# Designing a minibinder for a bacterial EVE domain protein

The target, a bacterial EVE domain-containing protein: MTTWLLKSEPDVYSYDDLVRDQRTHWDGVTSAPAQKHMRAIEEGDEAFIYHSGDEKRIVGLAKVVRGAYEDPDHAGETIASTGEPKFVLFDLAPKKAAKEPVPLSKIKGDKRFAEFTLVKQSRLSVMPVPPALDKVLREWAGL

The starting design, an 81-residue minibinder: SQELRAQLLDAADRALETAGNPSEQAREALERLKELTRGGAPPAELLAAVREADRFEEKKSKRIMWLFKHMRYLVGLIAEQ

Predicted complex (target, then binder):
């Protein structure tokens, strides 16, 4: 089981939208590094939902209910060297809203996160969360 | 299922609300989708209606684009039943 962090613009798709929908596909990820992470996402994994833009905070936890599968809008598009689908989706369900959202400023202010991908690669929208950091984020968020 | 069809109706309503002032053709296509959904139409007819509304919507925000893909996703789930 791996815990992920997923960025979303709340005006496009918020955690409240996920709660309303109860289940959705995760879409809108076009970068190759993010797609590489998505191809490793499996059913039973969990994900922090991070609201980007002006909010810049973790707002809740979701569960992966369907692991990575080919995006039907890109059927047949493959990575030449591996034959894997170039673009994938995965499905999420809401698990728990953060009791206390975790702002990026709090993460940046703690030296344990100095090498965390969220801090070091600000444009990456999908990343794994190391287990030790996962525990800290859950404690801070009341998750 | 009845729950998935309720979610499709909800997504169509959210698309109408988010667009604010959709083209008459897009509005009519979304209203027709809702009628088909309530009437138990098969997935192929639902998908055609979603694609028709998507074609006629001239100005799409990222949220509208997401809603149309979400509607296609829901039709896909209905088809798997």
């Amino acid at each position: 089981m791996t815990t992920w962090l997923l960025k979303s613009e709340p005006d496009v798709y918020s955690y409240d939208d996920l709660v309303r929908d109860q289940r959705t596909h995760w879409d809108g990820v076009t970068s190759a590094p993010a797609q590489k992470h998505m191809r490793a996402i499996e059913e039973g994994d969990e994900a922090f939902i991070y609201h980007s833009g002006d909010e810049k905070r973790i707002v809740g936890l979701a569960k992966v209910v369907r692991g990575a599968y080919e995006d039907p809008d890109h059927a047949g598009e493959t990575i030449a060297s591996t034959g894997e689908p170039k673009f994938v989706l995965f499905d999420l369900a809401p698990k728990k809203a953060a009791k206390e959202p975790v702002p990026l400023s709090k993460i940046k202010g703690d030296k344990r996160f100095a090498e965390f991908t969220l801090v070091k690669q600000s444009r990456l929208s999908v990343m794994p969360v190391p287990p030790a950091l996962d525990k800290v984020l859950r404690e801070w968020a009341g998750l | 299922s009845q729950e998935l069809r309720a979610q499709l109706l909800d997504a169509a309503d959210r698309a109408l609300e988010t667009a604010g002032n959709p083209s008459e053709q897009a509005r009519e296509a979304l209203e027709r989708l809702k009628e088909l959904t309530r009437g138990g139409a098969p997935p192929a007819e639902l998908l055609a209606a979603v694609r028709e509304a998507d074609r006629f919507e001239e100005k799409k925000s990222k949220r509208i684009m997401w809603l149309f893909k979400h509607m296609r996703y829901l039709v896909g789930l209905i088809a798997e039943q």

The site was a largely charged patch of the target. Asp17, Arg20 and Asp21 lay in helices, Arg66 and Asp91 in strands, and loops supplied the rest, including Glu9, Val12, Tyr13, Arg23, Thr24, His25, Asp27, Asp71 and Asp73. The binder met it with helices 1 and 4. All the structures and binding changes here are computational predictions, not laboratory observations.

## Design 1: D10N

The D10N variant was predicted to bind far more weakly than the starting design. Asp10, on binder helix 1, had formed a salt bridge with target Arg20, whereas Asn10 made no lasting contact. Binder Arg14 and Lys69 also lost their bridges to target Asp17 and Asp27, respectively, and binder Arg63 ended up near the like charge of Arg20. Asparagine is about the size of aspartate, so the missing charge was the likely cause.

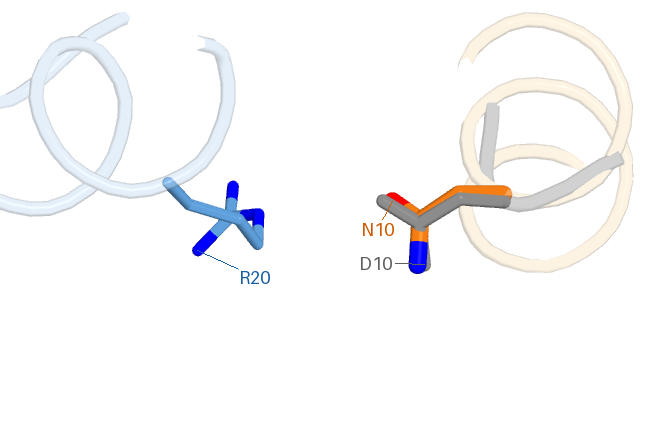
D10N near target Arg20, with the old side chain in gray, the new one in orange and the target in blue. In every panel, a dashed line is a polar contact in that particular model; some don't hold up in repeat predictions, and the text doesn't count them.

## Design 2: D10E

In silico, D10E lowered affinity for the target. Glutamate kept the charge but only grazed target Arg20. The same Arg14 and Lys69 bridges disappeared, and binder Arg63 again sat near Arg20. Binder Arg14 stopped packing against that arginine, although binder Trp66 gained contact with target His25. The position apparently needed aspartate's shorter reach as well as its charge.

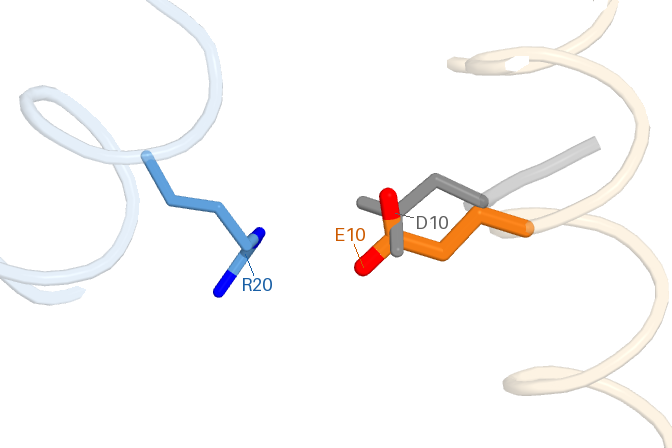
D10E beside target Arg20.

## Design 3: R14Q, R63Q, K69N

Predicted binding strength for this triple mutant was far below that of the starting design, and no reliable bound structure emerged. On helix 1, Arg14 had paired with target Asp17 and Asp21. On helix 4, Arg63 had bridged to Asp17 and hydrogen-bonded to the target's Val12 backbone, while Lys69 had engaged target Asp27, Asp71 and Asp73. Neutral amides cannot form salt bridges, which probably cost a lot on so acidic a surface, though the individual effects could not be separated.

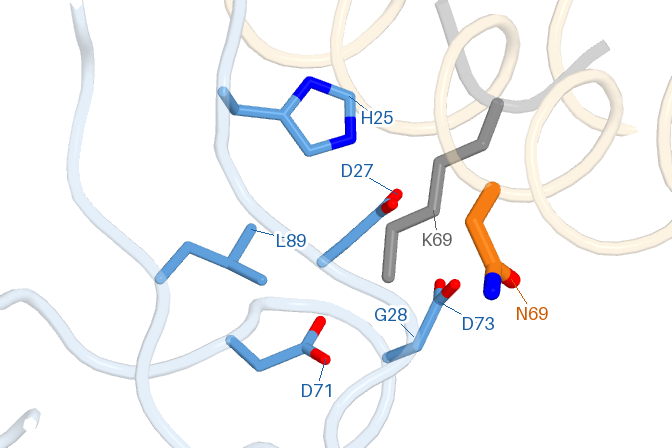
K69N with target His25, Asp27, Asp71 and Asp73 among the surrounding residues.

## Design 4: E57F

Set against the starting design, E57F was a stronger binder in the model. Position 57 lay in a binder loop, and neither glutamate nor phenylalanine held any contact with the target. Binder Trp66 did add packing against target His25, so the effect may have been indirect, but the contacts did not really explain it. This became the best design so far, and E57F was carried forward.

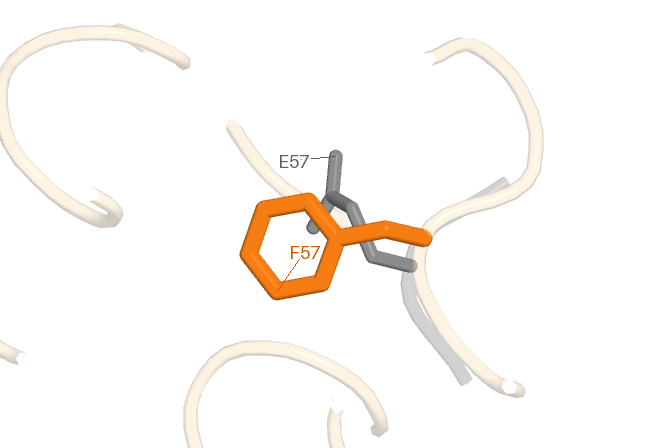
E57F, with no target residue close enough to draw.

## Design 5: R14N, K62Q, Y73R

In the calculations, these mutations sharply reduced affinity and left the binding position uncertain. Besides the Arg14 salt bridges, they removed Lys62 of helix 4, which had paired with target Glu9 and packed against Val12. Further along that helix, Tyr73 had hydrogen-bonded to target Arg23 and Asp91 and rested against Thr24 and His25. Arginine may have been a poor substitute for that ring, but any of the mutations could have contributed.

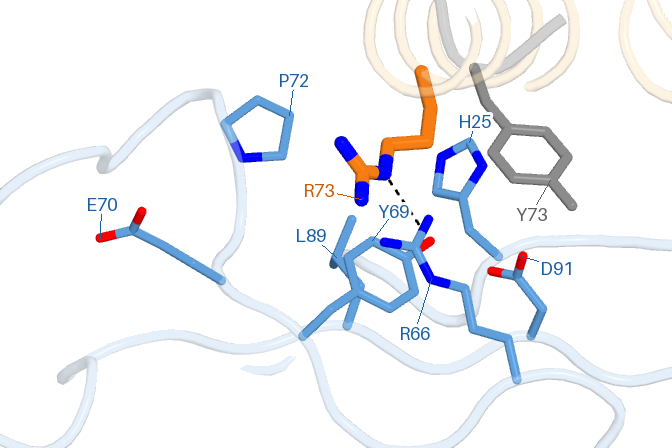
Y73R near target His25, Arg66, Tyr69, Leu89 and Asp91.

## Design 6: D10N, R63V, R72Q

Modelled binding for this variant was far weaker than for the best design so far, with no dependable docked structure. Binder Asp10, Arg63 and Arg72 (on helix 4) had formed salt bridges with target Arg20, Asp17 and Asp73, respectively, and every replacement was uncharged. D10N had already been very damaging alone, so this result said little about the other two.

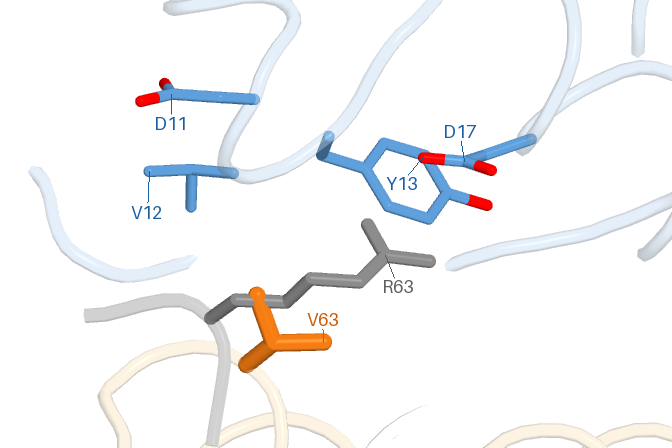
R63V facing target Asp11, Val12, Tyr13 and Asp17.

## Design 7: D10W, R63Y, W66V

This variant was expected to be a much weaker binder than the best design so far, and it could not be placed on the target with confidence. Aromatic rings replaced the charges that had paired with target Arg20 and Asp17. Meanwhile Trp66, on binder helix 4, had covered target Tyr13 and His25, a span probably too wide for valine. Lost charge pairing and lost packing were both plausible causes.

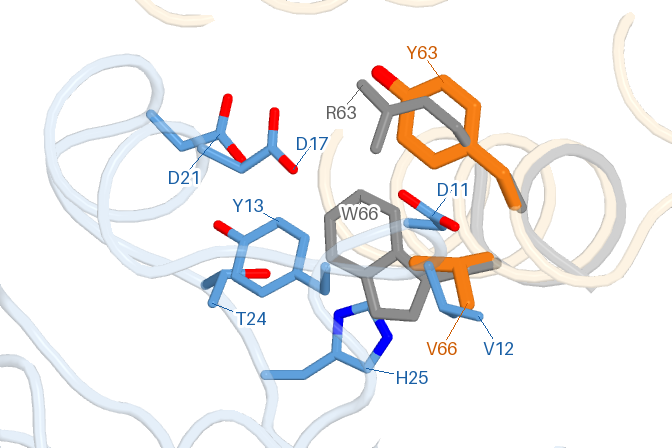
R63Y and W66V overlaid on the earlier design's pose, near target Val12, Tyr13, Asp17 and His25.

## Design 8: W66A, K69H, E80D

Computed affinity fell steeply with these mutations, and the model found no convincing complex. Alanine removed the large ring of binder Trp66. Histidine, shorter than lysine and mostly neutral, seemed ill suited to the target aspartates around binder position 69. Glu80, near the end of helix 4, had paired with target Arg66, and aspartate shortened its reach. No single mutation could be blamed.

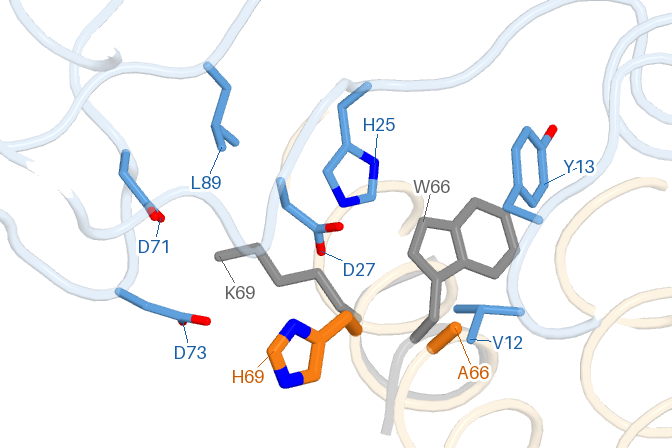
K69H and W66A with target Val12, Tyr13, His25, Asp27, Asp71 and Asp73.

## Design 9: H70T

Predicted binding strength for H70T was far lower than for the best design so far, and its placement was unreliable. His70, on binder helix 4, had packed against target Asp21 and His25 and hydrogen-bonded to Thr24. Threonine can also hydrogen-bond, but it was probably too short to reach these partners, and its branched side chain is less comfortable in a helix.

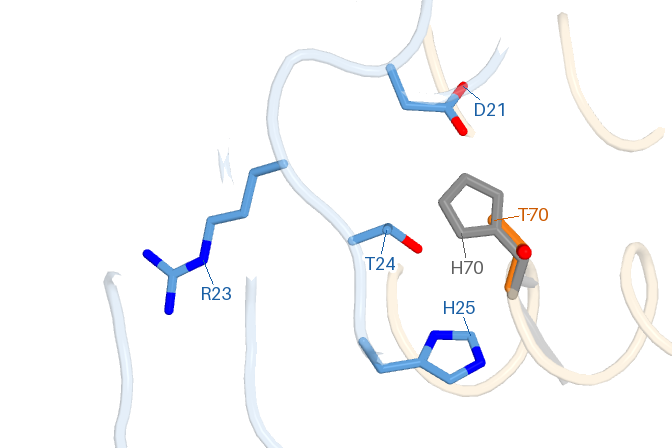
H70T overlaid on the earlier design's pose, beside target Asp21, Arg23, Thr24 and His25.

## Design 10: K62Q, R63V, E80K

Compared with the best design so far, this variant was a far weaker binder in the model, with no trustworthy bound structure. Binder Lys62 and Arg63 had worked side by side around target Val12, pairing with Glu9 and Asp17, and both charges were now gone. E80K also swapped the partner of target Arg66 for a like charge. Poorer charge matching was a reasonable explanation for the set as a whole.

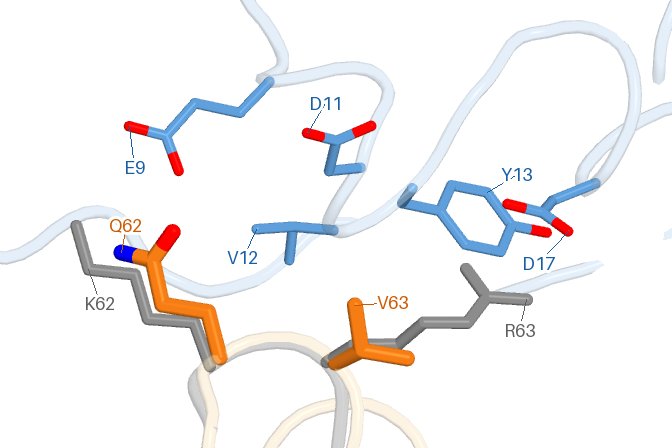
R63V and K62Q overlaid on the earlier design's pose, near target Glu9, Val12 and Asp17.

## Design 11: G76D

In silico, G76D reduced affinity. Gly76, on binder helix 4, had no steady contact with the target. The new aspartate only brushed target Pro72, and binder Trp66 lost its packing on target His25. An extra negative charge near the target's Asp71 and Asp73 loop may have nudged the helix, though no direct repulsion showed up.

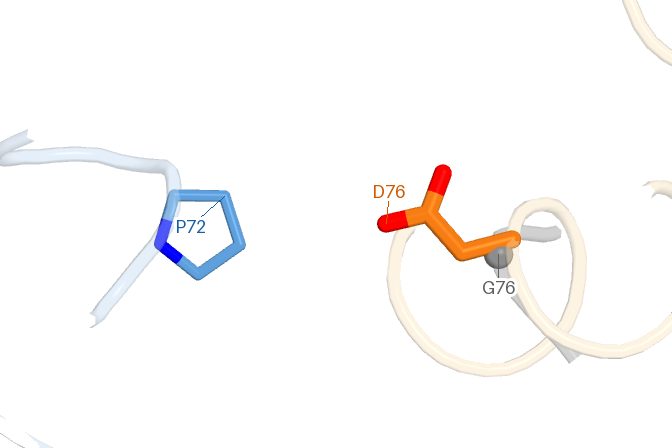
G76D beside target Pro72.

## Design 12: Q7L, K62V, H70T

This variant's binding was predicted to be far weaker than that of the best design so far, and the complex was again uncertain. Gln7, on binder helix 1, had made only slight contact with target Asp21, and valine at position 62 could not keep the salt bridge to target Glu9. Since H70T alone had caused a large drop, the other mutations could not be judged.

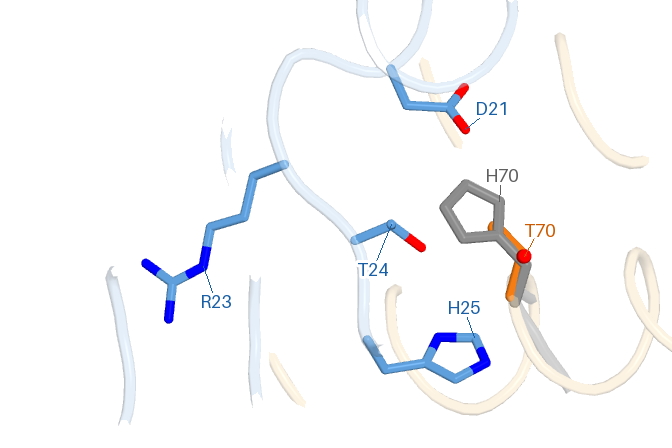
H70T overlaid on the earlier design's pose, with target Asp21, Arg23, Thr24 and His25.

## Design 13: A15V, S61P, H70R

This variant was predicted to bind more strongly than the best design so far. Positions 15 (helix 1) and 61 (a loop) had no stable target contacts before or after. Binder Arg70 no longer packed against target His25, but it kept the packing on Asp21 and the hydrogen bond to Thr24. It also added a salt bridge to Asp21 and a hydrogen bond to the target's Arg23 backbone, while binder Trp66 gained contact with target Val12.

Arginine's length and charge offered the most visible explanation, but H70R was never tried alone, and Val15 or Pro61 may have helped by steadying the fold. All three mutations were carried forward with E57F.

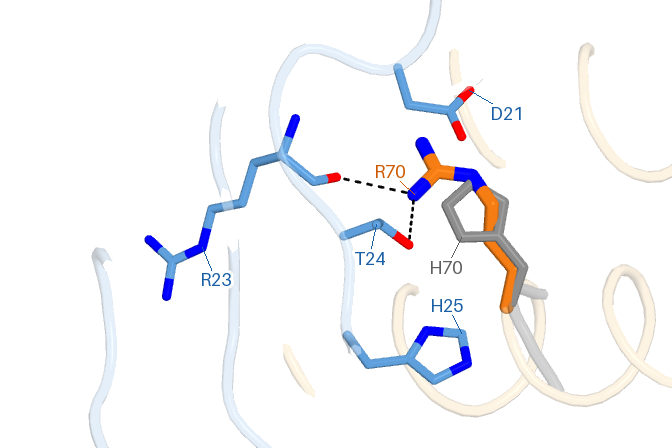
H70R with target Asp21, Arg23, Thr24 and His25.

## Design 14: E80S

In the calculations, E80S left affinity about the same. Serine gave up the salt bridge to target Arg66 and made no steady contact in its place. That pair apparently contributed little, perhaps because a bridge at the end of a helix tends to be mobile and exposed to water. The best design so far kept Glu80.

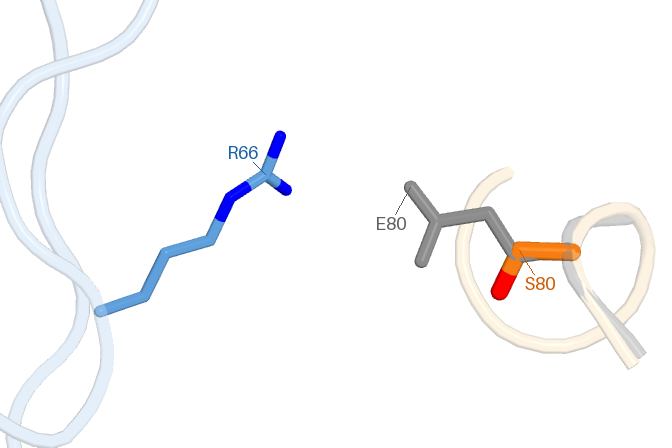
E80S near target Arg66.

## Design 15: Y73H

Modelled binding strength for Y73H was far below that of the best design so far, and no credible bound arrangement was found. Histidine kept an aromatic ring but lacked tyrosine's length and hydroxyl. It probably could not reproduce the hydrogen bonds to target Arg23 and Asp91 while also packing against Thr24 and His25.

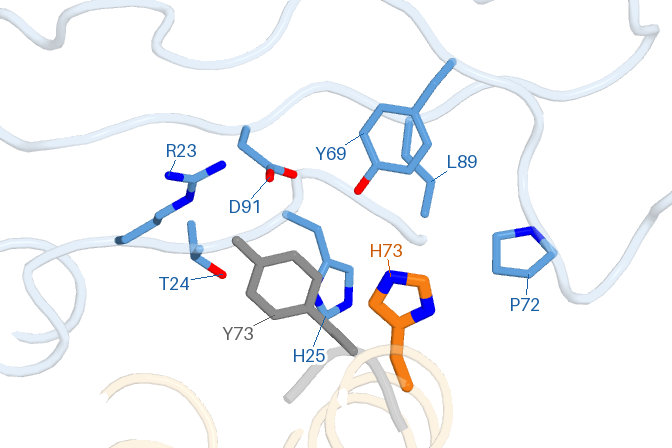
Y73H with target Arg23, Thr24, His25 and Asp91 among its neighbors.

## Design 16: K69Y

K69Y was a weaker predicted binder than the best design so far. Binder Lys69 had formed salt bridges with target Asp71 and Asp73 and packed against His25, Asp27 and Leu89. The tyrosine retained only the packing on Asp27. A flexible, positive side chain seemed to suit this acidic cluster better than a neutral ring.

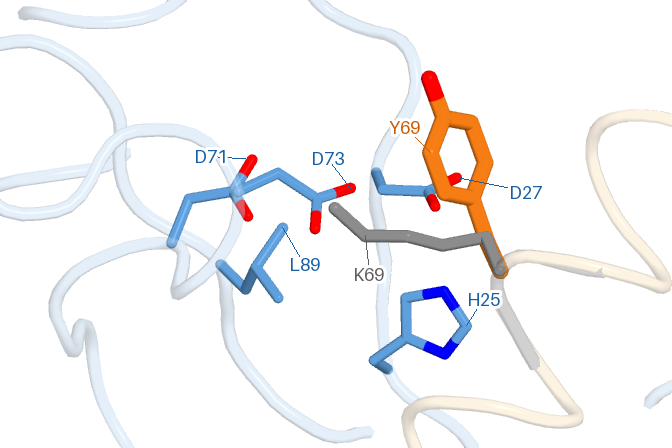
K69Y with target His25, Asp27, Asp71, Asp73 and Leu89.

## What the predictions favored

The best design overall was design 13, carrying A15V, E57F, S61P and H70R. It had a confidently modelled interface and was predicted to bind far more strongly than the starting design.

Its sequence: SQELRAQLLDAADRVLETAGNPSEQAREALERLKELTRGGAPPAELLAAVREADRFFEKKPKRIMWLFKRMRYLVGLIAEQ

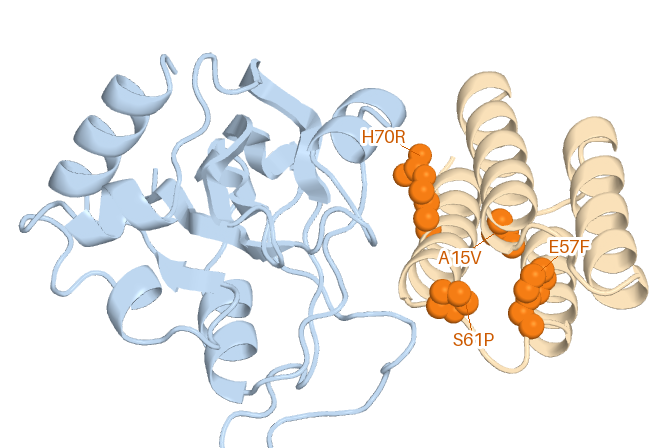
The final complex, with the target in pale blue, the binder in pale orange and the mutated side chains as orange spheres.

The predictions favored a helix 4 that combined long, positive side chains with large aromatics. Single mutations supported Lys69 for the target's Asp71 and Asp73 loop, and Tyr73 for target Arg23 and Asp91. Position 70 appeared to need enough reach for target Asp21 and Thr24, with arginine present in the best design. On helix 1, aspartate was the preferred residue at position 10, opposite target Arg20.

Binder Arg14, Lys62, Arg63 and Arg72 also paired with target acids, and Trp66 covered target Val12, Tyr13, Thr24 and His25. These looked worth keeping, although they were only ever mutated in combinations. Phe57 helped without contacting the target, while Glu80 could become serine with little predicted effect.

The changes to avoid, according to the predictions, were neutralizing or lengthening Asp10, putting shorter side chains at binder positions 70 or 73, adding an acid at 76, and stripping the positive charges that faced the target's aspartates.